Student: A phenylalanine near the target's N-terminus sits at the edge of a largely hydrophobic site. The target is a bacterial multiphosphoryl transfer protein, possibly a single domain of it: MFQLSVQDIHPGEKAGDKEEAIRQVAAALVQAGNVAEGYVNGMLAREQQTSTFLGNGIAIPHGTTDTRDQVLKTGVQVFQFPEGVTWGDGQVAYVAIGIAASSDEHLGLLRQLTQY

The binder starts as this nanobody: QVQLVESGGGSVQAGGSLRLSCAASGNISDFILMGWFRQGPGKEREGVASILVVVRSAYYTDSVKGRFTISQDNAKNTIYLQMNSLKPEDTAMYFCAGLQLPESSYDGISIVLYWGRGTQVTVSS

Predicted structure:
């Protein structure tokens, strides 16, 4: 299991829309050494195909499966947007977790209210 | 696998206070985000308060802002919800939740959302 550090957590951020939020998250992933600069294009394409909104104010922007070669080091960057960012379909994200991963099918999303 | 166990619920008169606790069976520093959700009778579960665990930055829904405070004690692997100036509208089952990235697969990162079983808060007028 990789470990988060303070540099991976970005509280108090602002973005005018979903695309701006994703670009900020991608820039943090680049700065941390998780991805090459082109990964942002995969993240934007992934979001346009299927929203990465999980519910409860949380989104998990990440790249398409064909951007696996641009992931240099597995990791995440967490952004808190206290004013919220519209994430489409009336949804508002207050936290975006940018994920450097090779496949969106392997994110393993378990939305069980009482079974953990 | 981590368990979250809430405690501190109960009955209180309007204007009163309660402090909820959520003890994790593991290290809470392994969570990106922890928080409190509630579900009133016949209602959908809604977020109440959350905390980005590493930096301790807190978020609150508007209806509780100024009345509720989320906090954490890393030594006890516990988060708290201090609930002041309670109103009958705060009556609900309160759930602790945590978002964790417990391991990476070769092809990606697994994301796990843990839920506790809940603790009842009842606020009488």
């Amino acid at each position: 299991m990789f470990q988060l550090s303070v540099q991976d957590i970005h509280p108090g951020e602002k973005a005018g829309d979903k695309e701006e939020a994703i670009r900020q998250v991608a820039a943090a992933l680049v700065q941390a050494g998780n991805v090459a600069e082109g990964y942002v294009n995969g993240m934007l394409a992934r979001e346009q195909q299927t929203s990465t909104f999980l519910g409860n104010g949380i989104a998990i922007p990440h790249g398409t499966t064909d951007t696996r070669d641009q992931v240099l080091k597995t990791g995440v960057q967490v952004f808190q947007f206290p004013e919220g960012v519209t994430w489409g379909d009336g949804q508002v994200a207050y936290v975006a977790i940018g994920i450097a991963a090779s496949s969106d099918e392997h994110l393993g999303l378990l939305r069980q209210l009482t079974q953990y | 696998q981590v368990q979250l166990v809430e405690s501190g619920g109960g009955s209180v008169q309007a204007g009163g206070s309660l402090r909820l606790s959520c003890a994790a069976s593991g290290n809470i520093s392994d969570f990106i985000l922890m928080g409190w959700f509630r579900q009133g009778p016949g209602k959908e579960r809604e977020g109440v308060a959350s905390i980005l665990v590493v930096v301790r930055s807190a978020y609150y829904t508007d209806s509780v802002k100024g009345r509720f405070t989320i906090s954490q004690d890393n030594a006890k692997n516990t988060i708290y919800l201090q609930m002041n100036s309670l109103k009958p509208e705060d009556t609900a089952m309160y759930f602790c939740a945590g978002l964790q990235l417990p391991e990476s697969s070769y092809d990606g990162i697994s994301i796990v959302l843990y839920w506790g079983r809940g603790t009842q808060v009842t606020v009488s007028s």

Tutor: All structures and binding changes here come from a computational model, not from measurement. Numbering runs sequentially along each chain, without an antibody scheme.

Student: The first trial is Val54Gly/Tyr106Ser/Leu113Gln. In CDR2, Val54 rests against target Ile9. In CDR3, Tyr106 has no steady partner and Leu113 grazes target Leu110 and Gln112. What do these mutations do to binding?

Tutor: They weaken predicted binding. The variant cannot be placed reliably on the target, so contacts offer no explanation, and no single mutation can be blamed.

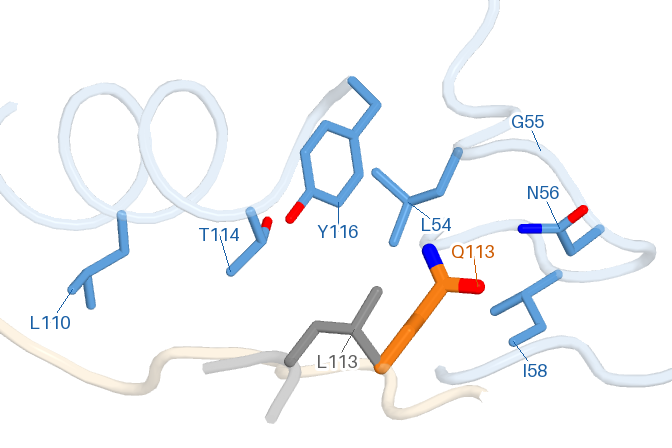
Binder Leu113Gln near target Leu54, Ile58 and Leu110, with the old side chain gray, the new one orange and target residues blue. Here and below, any dashes link polar atoms that lie close in one sampled model; the description keeps to bonds found in a majority of the models.

Student: Should Leu113Phe alone, at that same light contact, go into affinity maturation?

Tutor: Not on this evidence; it is predicted to undermine the starting design's binding. The pose is too uncertain to say why.

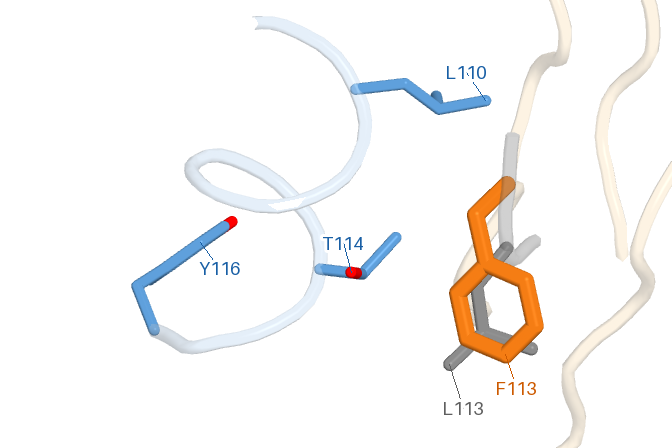
Binder Leu113Phe with target Leu110, Thr114 and Tyr116.

Student: Leu99 in CDR3 lies against target Ile97. After Leu99Met, does binding go down?

Tutor: Yes, predicted binding falls, with no dependable pose. Branched leucine may fit this hydrophobic spot better than flexible methionine.

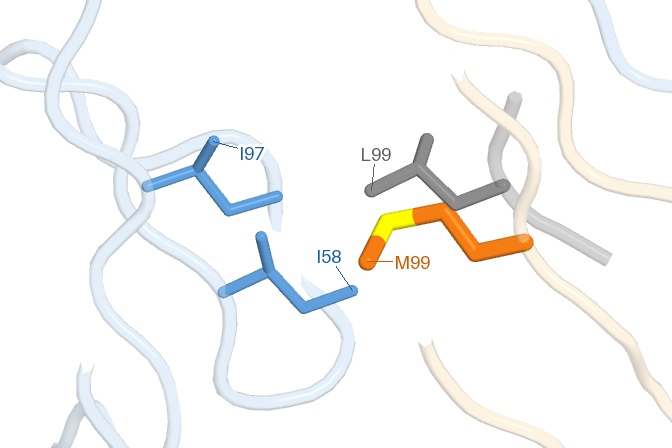
Binder Leu99Met with target Ile58 and Ile97.

Student: Tyr59 in CDR2 leans on target Tyr94. Does Tyr59Asp compromise recognition?

Tutor: Yes, modelled recognition suffers. The new contacts are uncertain, but trading an aromatic ring for a short, charged group plausibly removes useful packing.

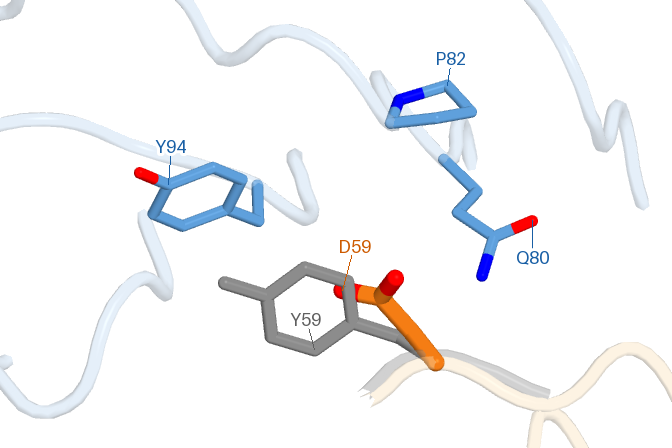
Binder Tyr59Asp, laid onto the earlier design's pose, with target Gln80, Pro82 and Tyr94.

Student: Ser105 in CDR3 makes no consistent target contact. What does Ser105Ala do to affinity?

Tutor: It lowers predicted affinity and leaves the pose unsettled. Contacts don't explain this. The starting design remains the running best.

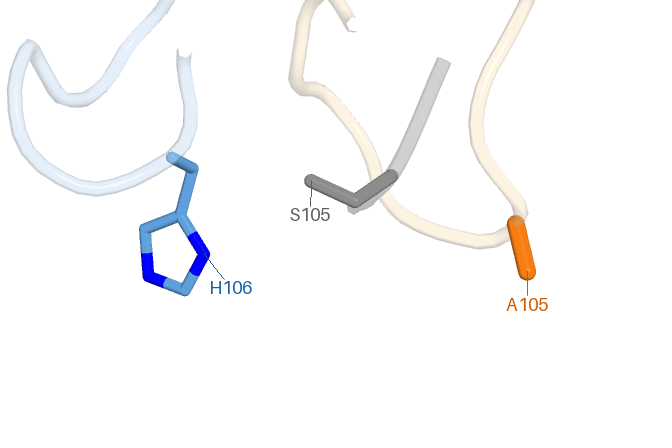
Binder Ser105Ala, laid onto the earlier design's pose, with target His106.

Student: Pro102 in CDR3 just brushes target Met1. Does Pro102Leu strengthen binding?

Tutor: Yes, predicted binding strengthens greatly, making this the running best. Leu102 settles against target Met1, and binder Leu101 gains a backbone-to-backbone hydrogen bond with target Phe2. Leucine offers more hydrophobic surface, and removing proline may free the loop to align with the target.

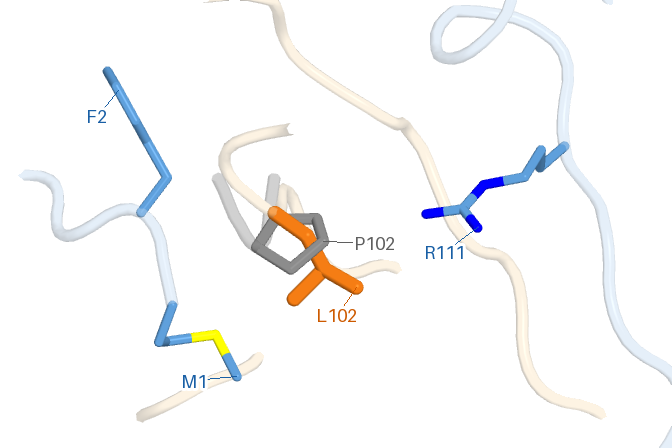
Binder Pro102Leu with target Met1, Phe2 and Arg111.

Student: Asp30 in CDR1 also sits against target Met1. What does Asp30Arg do to binding?

Tutor: It weakens binding in the model. Arg30 only skims Met1. Binder Glu103 gains a hydrogen bond to target Phe2's backbone, but Leu101 loses its own, and binder Ile109 leaves target Ile99. A long, positive side chain may fit poorly beside the target's N-terminus.

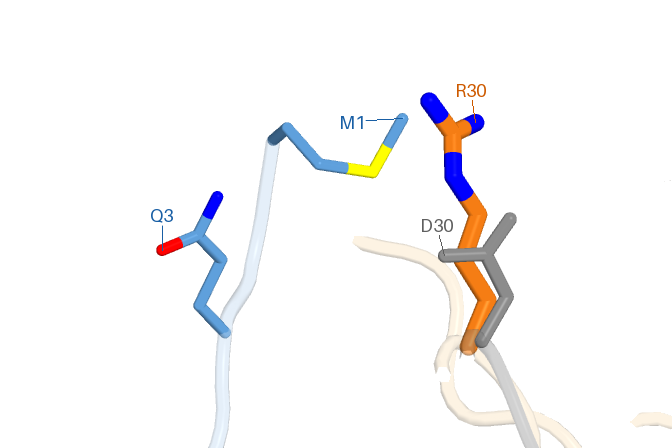
Binder Asp30Arg with target Met1 and Gln3.

Student: Binder Val54 now contacts target Val6 and Ile9. Should Val54Leu go into affinity maturation?

Tutor: Yes; it is predicted to boost binding and joins the running best. The leucine meets target Leu4 instead, suggesting that its extra reach finds a better hydrophobic fit.

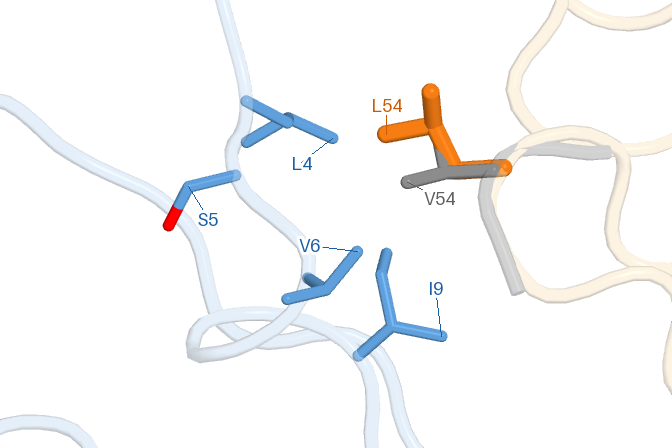
Binder Val54Leu with target Leu4, Val6 and Ile9.

Student: In CDR2, Leu52 touches target Ile9, Pro11 and Gln80, while Ser57 hydrogen-bonds to that glutamine. Tyr114 in CDR3 rests on target Leu113. Does binding drop after Leu52Ile/Ser57Gly/Tyr114Arg?

Tutor: Yes, predicted binding drops sharply. Ile52 loses target Pro11 and Gly57 loses the hydrogen bonds, though Arg114 still meets target Leu113. Packing against target Val76, Val95 and Ile97 also suffers. Losing the bonds to Gln80 is a plausible cause, but these mutations aren't tested separately.

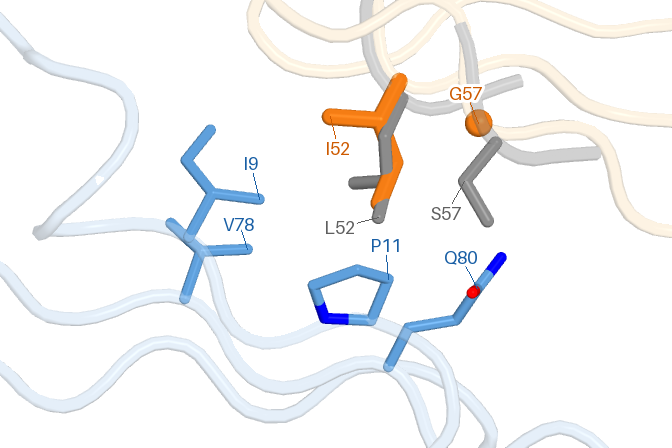
Binder Leu52Ile/Ser57Gly with target Ile9, Pro11, Val78 and Gln80.

Student: Glu103 in CDR3 lies against target Met1 and Phe2. Does Glu103Ala compromise recognition?

Tutor: No, predicted recognition is about the same, and the running best keeps glutamate. Alanine hardly reaches either residue, so those side-chain contacts probably contribute little.

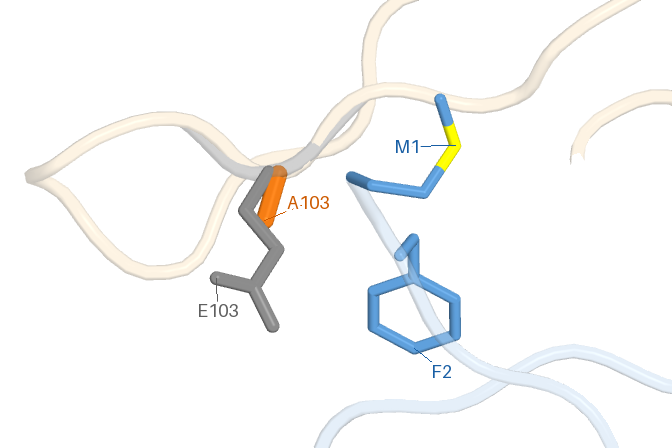
Binder Glu103Ala with target Met1 and Phe2.

Student: Asp107 in CDR3 hydrogen-bonds through its backbone to target Thr74. What does Asp107Gly do to affinity?

Tutor: It lowers computed affinity. Gly107 only grazes target Thr74 and Ala101 through Ser103. Binder Ser110 gains a hydrogen bond to target His106, but contacts with target Met1, Val76 and Ile97 are lost. Glycine may loosen the loop in this background.

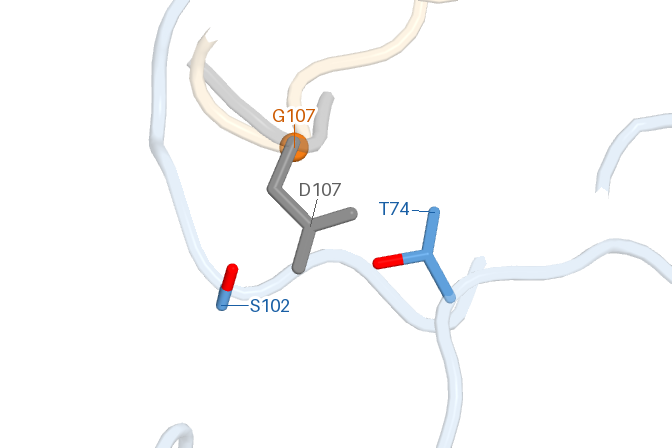
Binder Asp107Gly with target Thr74 and Ser102.

Student: Binder Leu54 nestles against target Leu4. Does Leu54Tyr strengthen binding?

Tutor: No, predicted binding gets weaker. Tyrosine reaches target Leu4 and Ile9, and contacts appear elsewhere with target His106 and Gln115. However, binder Asp30 and Gln100 lose target Met1, and binder Leu99 loses target Ile97. The bulky ring may shift the whole binder.

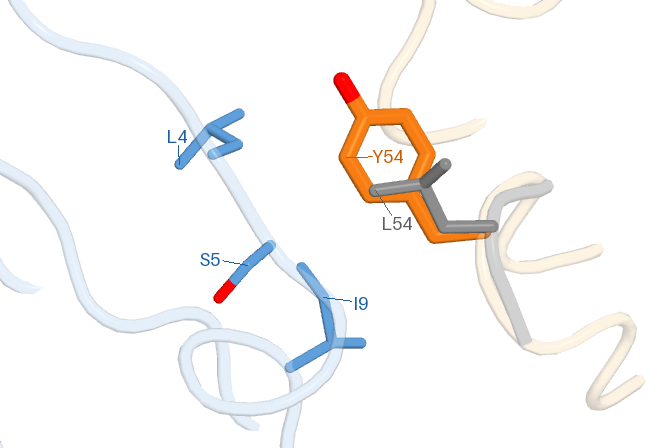
Binder Leu54Tyr with target Leu4, Ser5 and Ile9.

Student: Binder Asp30 still contacts target Met1 in the running best. What does Asp30Gln do to binding?

Tutor: Nothing notable; predicted binding holds steady, and aspartate stays. Gln30 keeps the Met1 contact, while binder Gln100 and Leu102 lose theirs. Binder Leu101's hydrogen bond to target Phe2 also disappears, so that loss alone probably doesn't explain arginine's result.

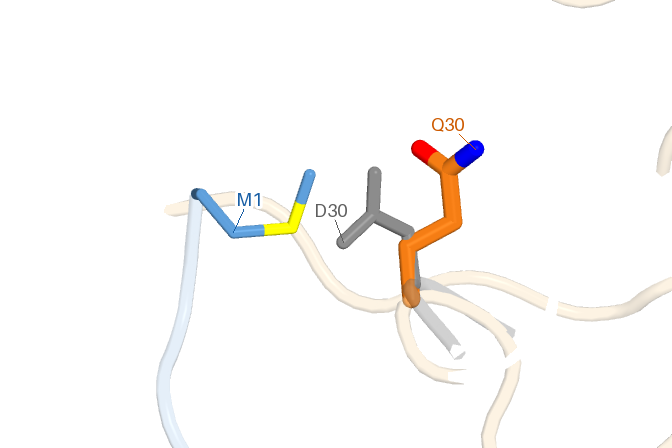
Binder Asp30Gln with target Met1.

Student: Ile32 in CDR1 touches target Leu4. Should Ile32Val go into affinity maturation?

Tutor: Yes; it is expected to boost binding and enters the running best. Val32 keeps Leu4 and adds target Val78, perhaps because the smaller side chain seats more snugly.

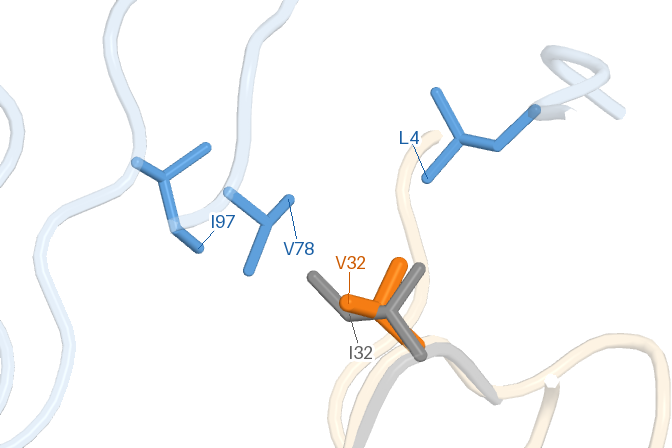
Binder Ile32Val with target Leu4, Val78 and Ile97.

Student: Ala58 in CDR2 brushes target Gln80, and binder Asp107 now only skims target Thr74 and Ala101 through Ser103. Binder Leu113 rests on target Leu109 and forms backbone hydrogen bonds with target Arg111 and Leu113. After Ala58Pro/Asp107Gly/Leu113Phe, does binding go down?

Tutor: No, predicted binding goes up, and all three are carried forward. Pro58 and Gly107 keep the same light contacts, while Phe113 switches to target Leu54 and Ile58. Binder Leu101 gains packing with target Phe2, and binder Val112 with target Gln112, though binder Leu99 leaves Ile58.

The ring may suit that hydrophobic patch, and proline may stiffen CDR2, but no mutation can take sole credit. Asp107Gly and Leu113Phe each fare worse alone in earlier designs, so their effects may depend on the surrounding sequence.

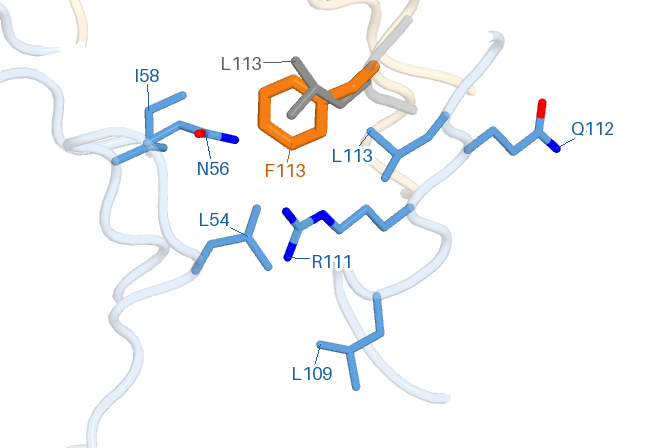
Binder Leu113Phe with target Leu54, Ile58, Leu109, Arg111 and Leu113.

Student: Which design is best overall?

Tutor: The one carrying Ile32Val/Val54Leu/Ala58Pro/Pro102Leu/Asp107Gly/Leu113Phe. It has a confidently modelled interface and is predicted to bind far better than the start: QVQLVESGGGSVQAGGSLRLSCAASGNISDFVLMGWFRQGPGKEREGVASILVLVRSPYYTDSVKGRFTISQDNAKNTIYLQMNSLKPEDTAMYFCAGLQLLESSYGGISIVFYWGRGTQVTVSS

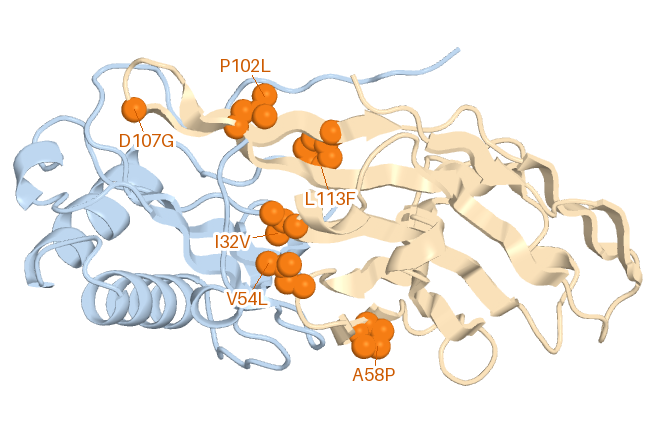
The final complex, with the target pale blue, the binder pale orange and side chains that differ from the start as orange spheres.

Student: What does this target want from a binder?

Tutor: The predictions favor well-sized hydrophobic side chains along the target's N-terminal stretch: binder Leu102 on Met1, Leu101 beside Phe2, and Val32 and Leu54 on Leu4. Elsewhere, they favor keeping binder Leu99 against target Ile97, an aromatic Tyr59 against target Tyr94, and probably Ser57 as a hydrogen-bond partner for target Gln80. Binder Ile111 and Phe113 cover the patch around target Leu54, though phenylalanine is supported only alongside Pro58 and Gly107.

On the binder, the predictions argue against arginine at 30, tyrosine at 54, aspartate at 59, methionine at 99, proline at 102 and alanine at 105, while tolerating glutamine at 30 and alanine at 103. Overall, they favor a close hydrophobic fit over sheer bulk.